Researcher: The target is a DUF3841 domain-containing protein from Enterococcus, and the binder is a three-helix miniprotein.

Target sequence: MKVYTVQPVDFLQSVDSEGFIYPKKRYTELSVFFDNPNAIGALHWLEEEYTKRIQLPLDRDLIWLWRDTCHLKYARKDNFTDFSKYNFYCFEIPIEFYRKNILWSRFIEWHEPLNHEWETDEDQEFEHIFDIPKHPGYGDIQGVTTRLHKDWIKKITRN

Starting binder, the first working design: MPGFAGFAKIFRLVYLIKKAKDPKDKEKYYKELVEVVTNLLEGFKDEEDRENLEKMLKKVLSMLQ

Predicted complex (target, then binder):
Amino acid sequence: MKVYTVQPVDFLQSVDSEGFIYPKKRYTELSVFFDNPNAIGALHWLEEEYTKRIQLPLDRDLIWLWRDTCHLKYARKDNFTDFSKYNFYCFEIPIEFYRKNILWSRFIEWHEPLNHEWETDEDQEFEHIFDIPKHPGYGDIQGVTTRLHKDWIKKITRN
Amino acid sequence: MPGFAGFAKIFRLVYLIKKAKDPKDKEKYYKELVEVVTNLLEGFKDEEDRENLEKMLKKVLSMLQ
């Protein structure tokens, strides 16, 4: 199964003895990309949902995945981000890992928890973002996981 | 990357427009929104990519209604 991701140029420097790549736990750079002070609350909520649904250690960031190249194309033309510090990856993931280790969500609806004022707004439920439609459109579905294997790399595109 | 930064900016502006109580603030955010959307669309010259982006933007902008 093919998935796509945008990762820092140093992404492959931290590979474990079994060949797995793990992200570092840092949210600060994500806030800069979104210019949104609520992003940390949304990301913490998403980690909790991942843990509930697909057991993971809570002490690391998630790797963001796309089912198509839509957002990679948008990233290259996005004047708000300097992607010279990033590479684009295509991974061929084993079907069992694809089905069991990725939490898929609706891209557009993800922006509801992202804009929720977690400290001051009334509590809301956002779990509907995980209800994946049968026939999603181009760029509609995003996913998160805790690790990727270096042997699953199909293509690296340098920026 | 938890998403496309241009879209994240657009979604944030839509949210701010909906919450703003001062008409001057609403107008400021609307002007910013138009600029961001226009700049994003101008960056996409391929007709298929532009049509896909416009479809996605229509979904986002409908939240203002």
């Amino acid at each position: 199964m093919k998935v796509y991701t945008v990762q820092p140029v140093d992404f492959l420097q931290s590979v474990d003895s079994e060949g797995f790549i793990y992200p570092k736990k840092r949210y600060t750079e994500l806030s800069v990309f979104f210019d949104n002070p609520n992003a940390i609350g949304a990301l913490h909520w998403l980690e909790e949902e991942y843990t509930k649904r697909i057991q993971l250690p809570l002490d690391r960031d998630l790797i963001w995945l796309w089912r198509d190249t839509c957002h990679l194309k948008y990233a290259r033309k996005d004047n708000f981000t300097d992607f010279s510090k990033y590479n684009f990856y295509c991974f061929e993931i084993p079907i069992e890992f694809y089905r069991k280790n990725i939490l898929w969500s609706r891209f557009i609806e993800w922006h509801e928890p992202l804009n929720h004022e977690w400290e001051t707004d009334e509590d809301q439920e956002f779990e509907h973002i995980f209800d994946i439609p049968k026939h999603p459109g181009y760029g509609d579905i995003q996913g998160v996981t805790t690790r990727l294997h270096k042997d699953w790399i199909k293509k690296i595109t340098r920026n | 990357m938890p998403g496309f930064a241009g879209f994240a900016k657009i979604f944030r502006l839509v949210y701010l427009i909906k919450k703003a109580k001062d008409p001057k603030d609403k107008e400021k955010y609307y002007k910013e929104l138009v600029e961001v959307v226009t700049n994003l669309l101008e960056g996409f010259k391929d007709e298929e990519d532009r049509e896909n982006l416009e479809k996605m933007l229509k979904k986002v902008l409908s939240m203002l209604q």

Structures and outcomes alike are computed by a structural model, so they are likely but unmeasured. First step: after P2I/F4N/Y15V, is the predicted binding going down?

Modeller: No, it is predicted to stay level, so the starting design remains the working design. In the N-terminal loop, P2 sits on the target's F34 and W64, while I2 moves to V6, F33, F83 and Y86. N4 gains W66 beside F107, which F4 only grazed. On helix 1, V15 keeps Y15's contact with N115. One greasy contact set seems to replace another.

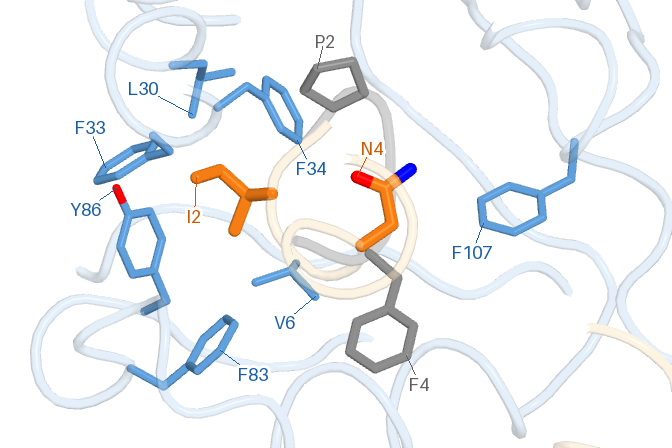
Close-up of P2I and F4N, old side chains gray, new ones orange and target residues blue, including V6, F34 and Y86. Each close-up shows one of several predicted models, with close polar atoms joined by dashes; some don't hold up in repeat predictions, and the text doesn't count them.

Researcher: Up, down or flat: predicted binding after M1K/R12K/D49S?

Modeller: Down, by prediction, so the edits are dropped. M1 in the loop covers the target's F33, F83 and Y86; K1 touches only L30. On helix 1, R12 rests on N36, whereas K12 forms a salt bridge with D35. On helix 3, D49 pairs with the target's K73, and S49 loses that salt bridge. A likely reason is that the lost contacts outweigh the new one, though the three edits can't be separated.

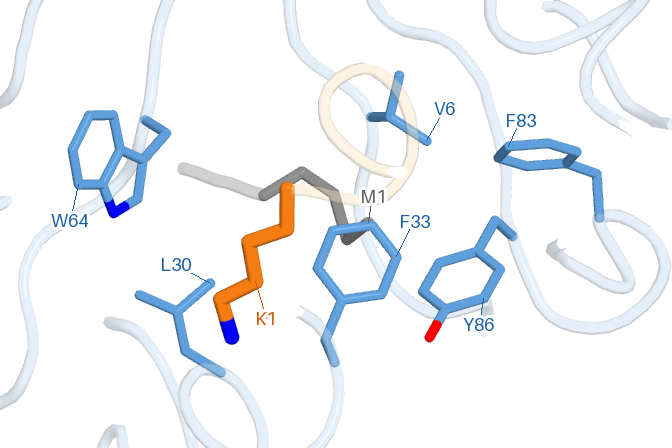
Close-up of M1K, with target residues including L30, F33, F83 and Y86.

Researcher: Were the binder to carry P2I/F44E/K59M, how would it fare against the working design?

Modeller: Likely worse, so nothing carries forward. I2 again trades F34 and W64 for V6, F33 and Y86. F44, in the loop before helix 3, lies on the target's K73, Y74 and K77; E44 only grazes the two lysines. On helix 3, M59 still touches I108 and D140 but cannot keep K59's salt bridge with D140. The loss of F44's broad contact and of that charge pair may explain the drop.

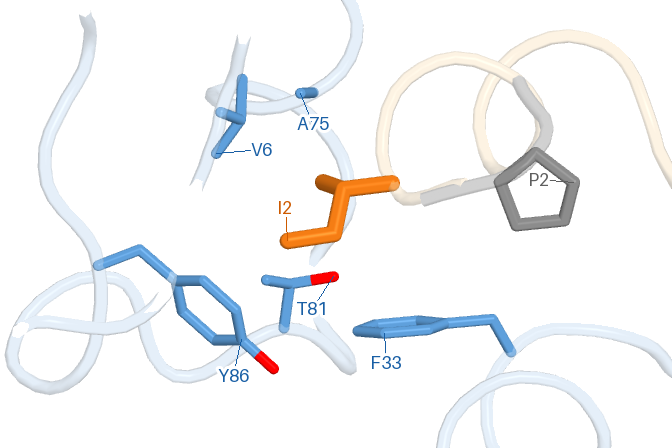
Close-up of P2I, with target residues including V6, F33 and Y86.

Researcher: Is F4Q/G6N bad news for the binding?

Modeller: No, it's good news: a large predicted gain, and both edits enter the working design. In the loop, F4 barely meets the target's F107, while Q4 settles on W66. At the start of helix 1, G6 has no side chain to offer; N6 hydrogen-bonds to the backbone of K77. G3's backbone also gains a hydrogen bond to D78. Polar side chains seem to suit this edge, but the step doesn't show which edit matters more.

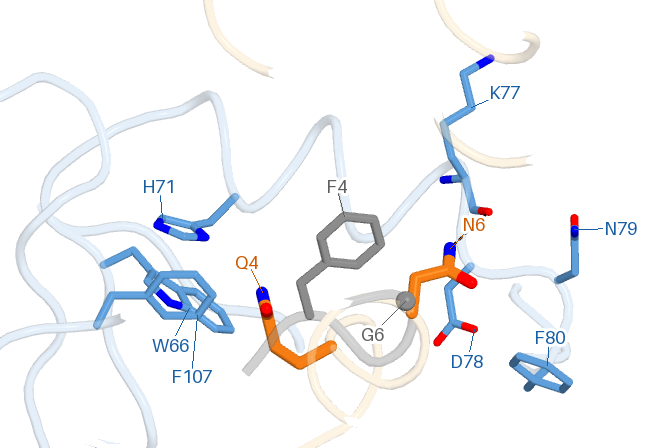
Close-up of F4Q and G6N, with target residues including W66, K77, D78 and F107.

Researcher: Does K19R/D49R render the binder less effective at binding the target?

Modeller: Yes, less effective by prediction, and the working design stands. Near the end of helix 1, K19 bridges the target's E117 and D121; R19 keeps only D121. On helix 3, D49 pairs with K73, whereas R49 places a positive charge beside that lysine. Like charges repel, which is a plausible reason for the loss.

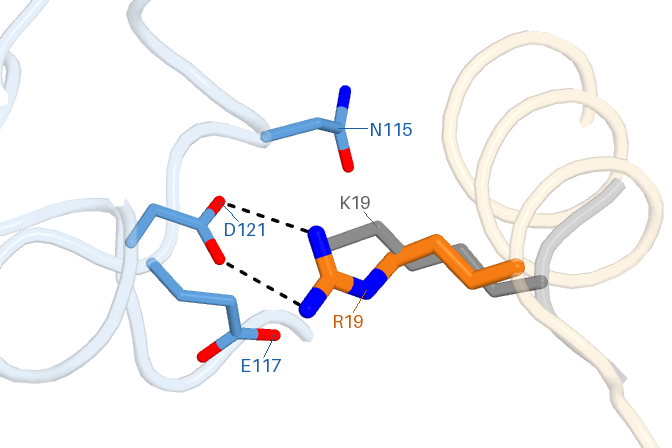
Close-up of K19R, with target residues N115, E117 and D121.

Researcher: And after K19Y/L53M, is the predicted binding going down?

Modeller: Yes, it is expected to go down, so both edits are left out. Y19 has no steady contact with the target, where K19 had salt bridges to E117 and D121. M53, on helix 3, stays on Y74 and adds a backbone hydrogen bond to it. The missing charge pairs are the likelier cause, because position 53 keeps its footing.

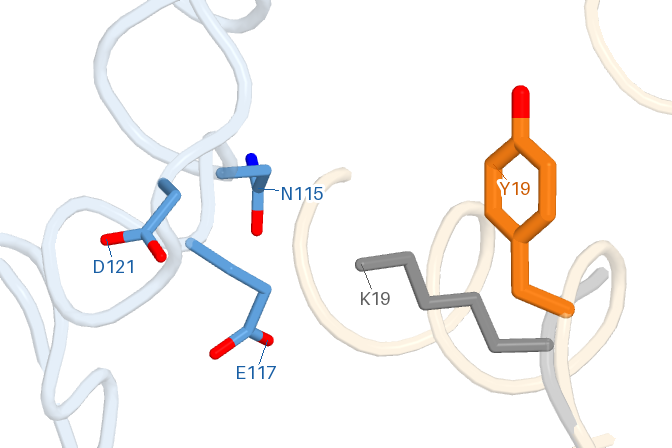
Close-up of K19Y, with target residues N115, E117 and D121.

Researcher: Up, down or flat: M1S/L40N/L53K?

Modeller: Down, and far down, in the predictions; the working design is unchanged. Before the edits, M1 covers the target's W64 and W66, L40 on helix 2 lies near K77, and L53 sits on Y74. Afterwards the model finds no placement it can trust, so there are no new contacts to interpret. All three edits swap a greasy side chain for a polar or charged one, which may be the trouble.

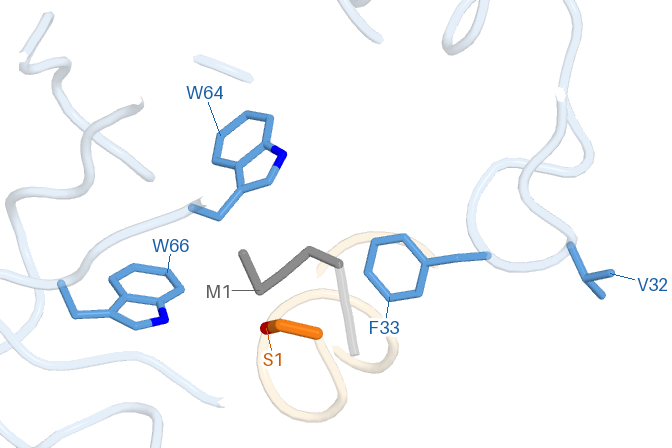
Close-up of M1S, with target residues V32, F33, W64 and W66.

Researcher: Were the binder to carry P2I/F11Y/L40F, how would it fare?

Modeller: Likely better, so all three edits join the working design. I2 keeps the target's V6 and Y86 and adds L30. Y11, on helix 1, stays on I108 and H111 as F11 did. F40, on helix 2, now covers Y74 and K77, where L40 barely reached K77. K19 loses its bridge to D121 but keeps E117. The larger aromatic at 40 is a reasonable explanation, though not an isolated one.

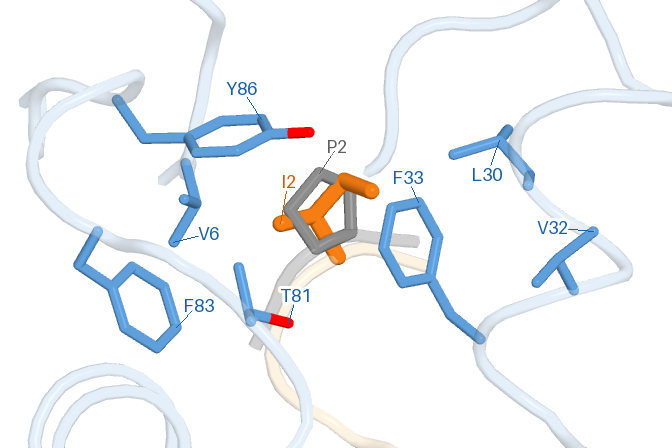
Close-up of P2I, with target residues including V6, L30 and Y86.

Researcher: Is I2H/A5L/F44P bad news for the binding?

Modeller: Yes, very bad news by prediction, and the edits are discarded. H2 still touches V6 and Y86 but gives up L30. At the start of helix 1, A5 has a backbone hydrogen bond to the target's D78 and contact with F80; L5 has only T81. P44 retains Y74 but not K73 or K77. N6 also loses its bond to K77's backbone. Perhaps leucine is too bulky for this tight edge.

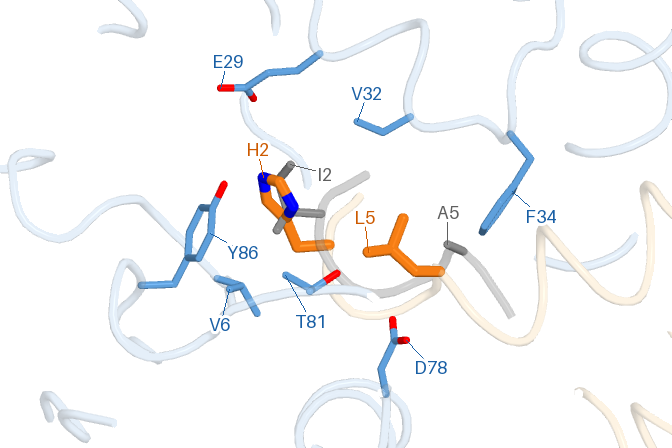
Close-up of I2H and A5L, with target residues including V6, D78, T81 and Y86.

Researcher: Does G3L/A8Q/R12L render the binder less effective?

Modeller: Yes, far less effective by prediction, so the working design stays. L3 in the loop finds only faint contact with W66 and D78. Q8, on helix 1, gains L114. R12 hydrogen-bonds to the target's N36 and N115, and L12 merely brushes past them. Leucine cannot replace those polar bonds, a likely part of the loss.

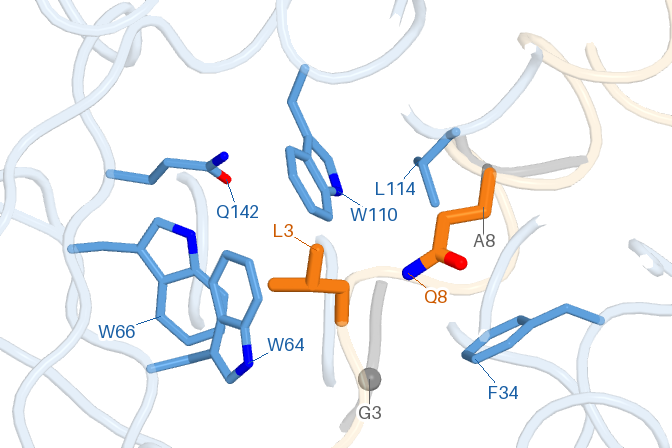
Close-up of G3L and A8Q, with target residues including F34, W66 and L114.

Researcher: After M1G/Q4N/Y11F, is the predicted binding going down?

Modeller: Yes, a long way down in the predictions, and nothing is kept. M1 lies across the target's W64, W66 and W110; G1 has no steady contact. N4 leaves W66 and H71 for Y74, bonding to its backbone. F11 keeps I108 and H111, so the damage more likely comes from the loop, where glycine has no side chain to cover the tryptophans.

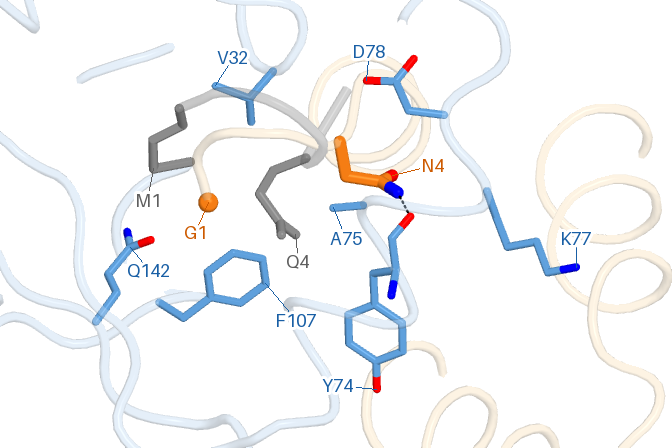
Close-up of M1G and Q4N, with target residues including Y74, K77 and F107.

Researcher: Up, down or flat: Y15E/L53I?

Modeller: Down, by a large predicted margin, so the working design holds. Y15 on helix 1 touches the target's N115, and E15 touches nothing steadily. K19 also loses its salt bridge with E117. I53 stays on Y74 like L53. A negative charge near E117 may be unwelcome, but the contacts alone don't fully account for so large a fall.

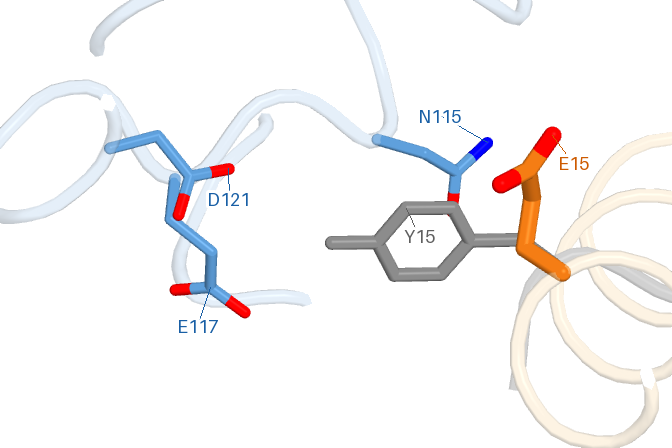
Close-up of Y15E, with target residues N115, E117 and D121.

Researcher: Were the binder to carry D49R/K59I, how would it fare?

Modeller: Likely worse, and neither edit is carried forward. R49 again sits against the target's K73 with the same charge, despite a new backbone hydrogen bond to Y74. I59 moves onto I108 but gives up K59's salt bridge with D140. Losing two opposite-charge pairs on helix 3 is the probable reason.

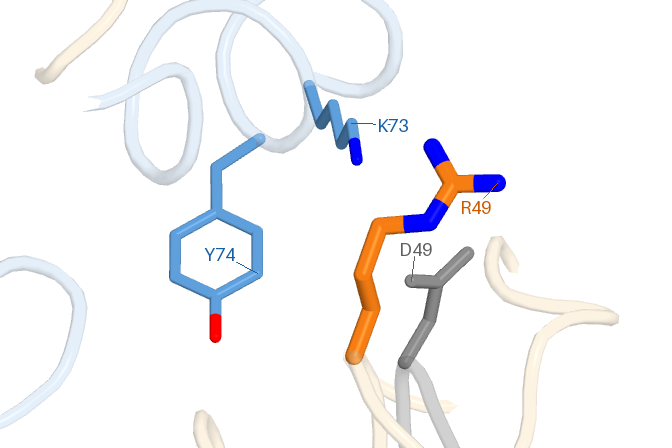
Close-up of D49R, with target residues K73 and Y74.

Researcher: Is M1N/I2M/Y11L bad news?

Modeller: Yes, very bad news in the predictions; the working design is untouched. N1 only skims W64 and W66, and loses W110. M2 shifts from V6, L30 and Y86 to F34, W64 and L114. L11 keeps H111 but not I108. Weaker cover from the first residue and a lost aromatic ring at 11 could both contribute.

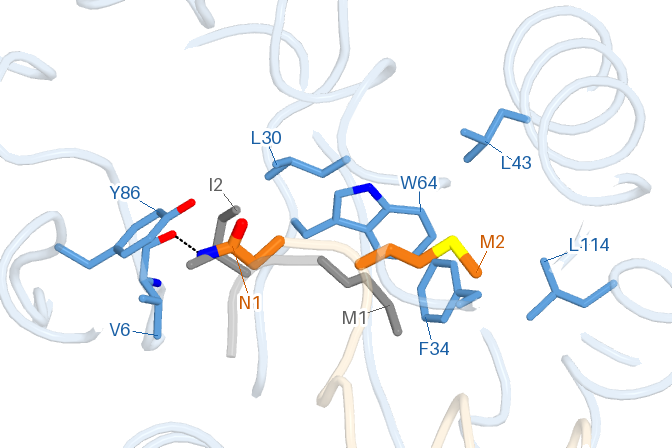
Close-up of M1N and I2M, with target residues including V6, L30, W64 and L114.

Researcher: Does F7Y/D49Q/L53K render the binder less effective?

Modeller: Yes, far less effective by prediction, so all three are dropped. F7 on helix 1 sits among the target's Y74, F107 and I108; Y7 holds F107 and H71 instead. Q49 has no charge to pair with K73 and rests on Y74. K53 stays on Y74 and hydrogen-bonds to H71. The lost charge pair and disturbed greasy contacts are plausible causes.

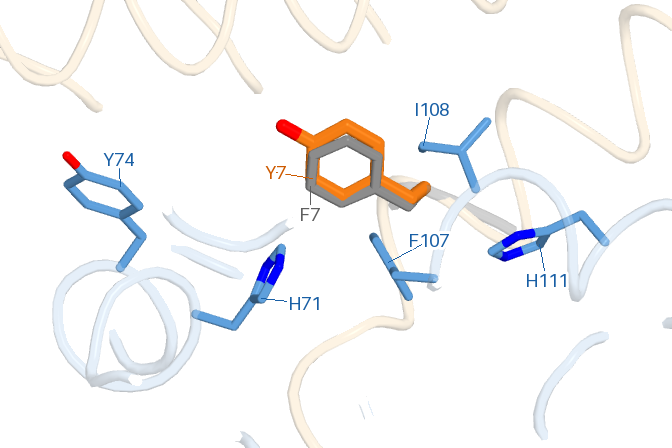
Close-up of F7Y, with target residues H71, Y74, F107, I108 and H111.

Researcher: After I2P/Y15V/Y30R, is the predicted binding going down?

Modeller: No, it is expected to stay level, and the working design is kept as it was. P2 touches only Y86, giving up V6 and L30. V15 still meets N115. Position 30, on helix 2, has no steady target contact with either residue. Y11 gains N115, which may offset some of the loss at 2.

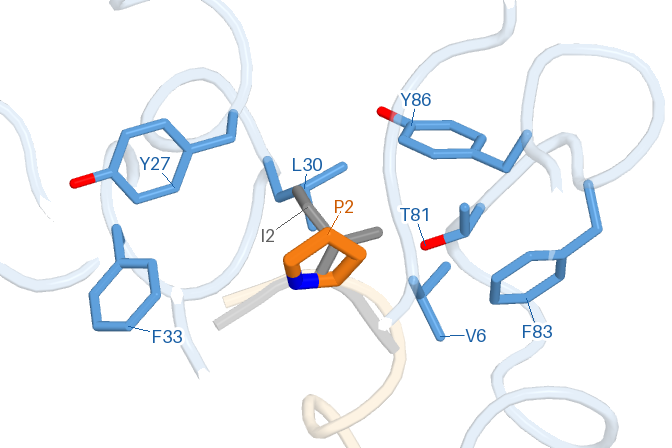
Close-up of I2P, with target residues including V6, L30 and Y86.

Researcher: Up, down or flat: A5G/M56L/V60I?

Modeller: Up, by prediction, and the three edits enter the working design. G5 keeps the backbone hydrogen bond to D78 but loses A5's contact with F80. Next to it, N6 gains bonds to D78 and to N79's backbone. On helix 3, L56 exchanges F107 and I108 for Y74 while keeping G139, and I60 stays on I108. The extra polar bonds around N6 may help, though no single edit can take the credit.

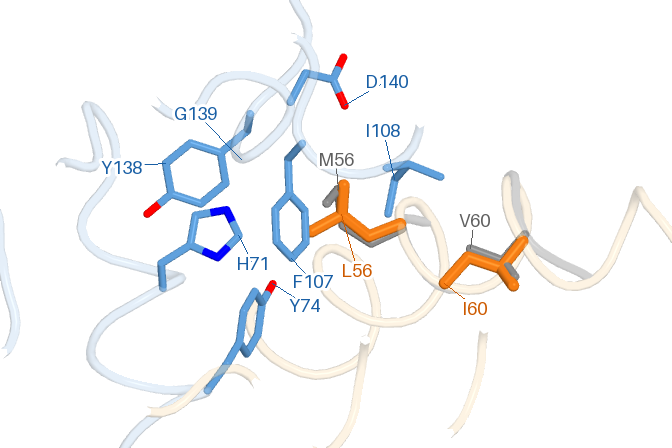
Close-up of M56L and V60I, with target residues including Y74, F107, I108 and G139.

Researcher: Were the binder to carry Q4E/G5A, how would it fare?

Modeller: Likely on par, so the working design keeps Q4 and G5. E4 holds W66 and F107 and adds a hydrogen bond to H71. A5 regains F80 but loses the backbone bond to D78, and N6 loses its bonds to D78 and N79. Gains and losses appear to cancel.

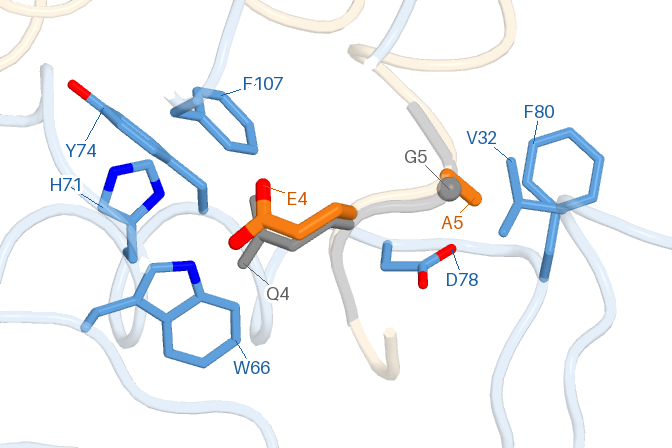
Close-up of Q4E and G5A, with target residues including W66, H71, D78 and F80.

Researcher: Is M1S/Y11M/L53F bad news for the binding?

Modeller: Yes, very bad news by prediction, and the edits are rejected. M1 spans L30, F34, W64, W110 and L114; S1 touches W66 and F107 instead, with backbone hydrogen bonds to W110 and Q142. M11 keeps only H111 of Y11's contacts, while F53 stays on Y74. The whole binder shifts, and I2 loses V6 and Y86. A small polar residue probably anchors the loop poorly here.

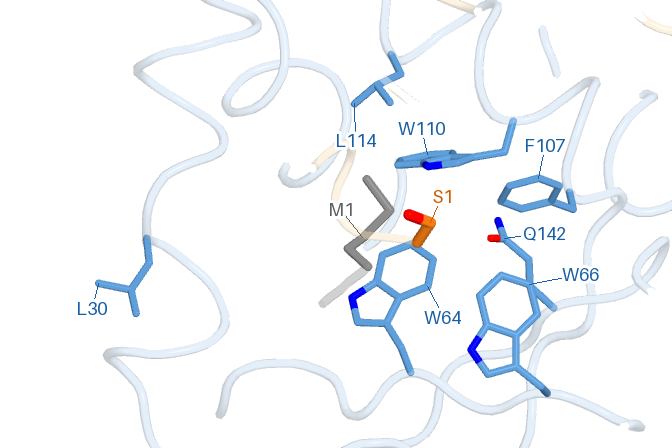
Close-up of M1S, with target residues including L30, W64, W66 and W110.

Researcher: Which design is the overall best, then?

Modeller: The one carrying F4Q/G6N, P2I/F11Y/L40F and A5G/M56L/V60I, predicted to be far better than the start.

Final binder: MIGQGNFAKIYRLVYLIKKAKDPKDKEKYYKELVEVVTNFLEGFKDEEDRENLEKLLKKILSMLQ

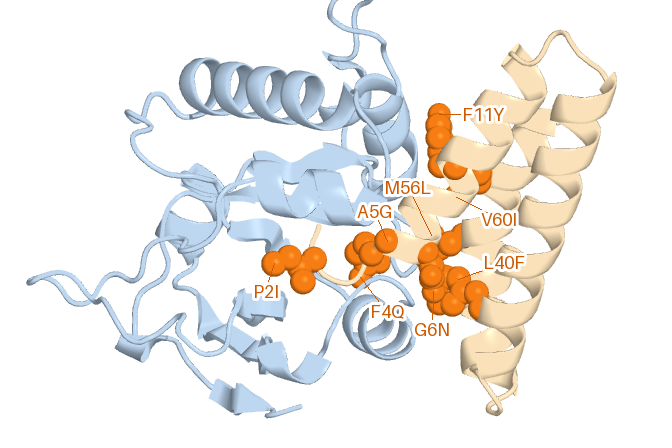
The whole final complex, target pale blue and binder pale orange, with side chains that differ from the start as orange spheres.

Researcher: What does this target want from a binder?

Modeller: The predictions favor a greasy loop end, a polar turn into helix 1, and well-placed charges.

At position 1, keep methionine over the target's tryptophans; every step with a lysine, serine, glycine or asparagine there falls. Position 2 accepts isoleucine or proline. Glutamine at 4 and asparagine at 6 suit the polar edge around H71 and K77 to N79, with a small residue at 5.

On helix 1, F7 and an aromatic at 11 face F107, I108 and H111. R12 suits N36 and N115. Position 15 tolerates valine as well as tyrosine, but glutamate looks poor. K19 faces E117.

F40, F44 and L53 gather around Y74, with F40 and F44 also near K77. On helix 3, D49 answers K73 and K59 answers D140; every step that removes either charge falls. Leucine at 56 and isoleucine at 60 fit the greasy patch beside them.

Avoid positive charge near K73, and avoid trimming the first residue. Most edits came in groups, so these are leanings rather than isolated effects.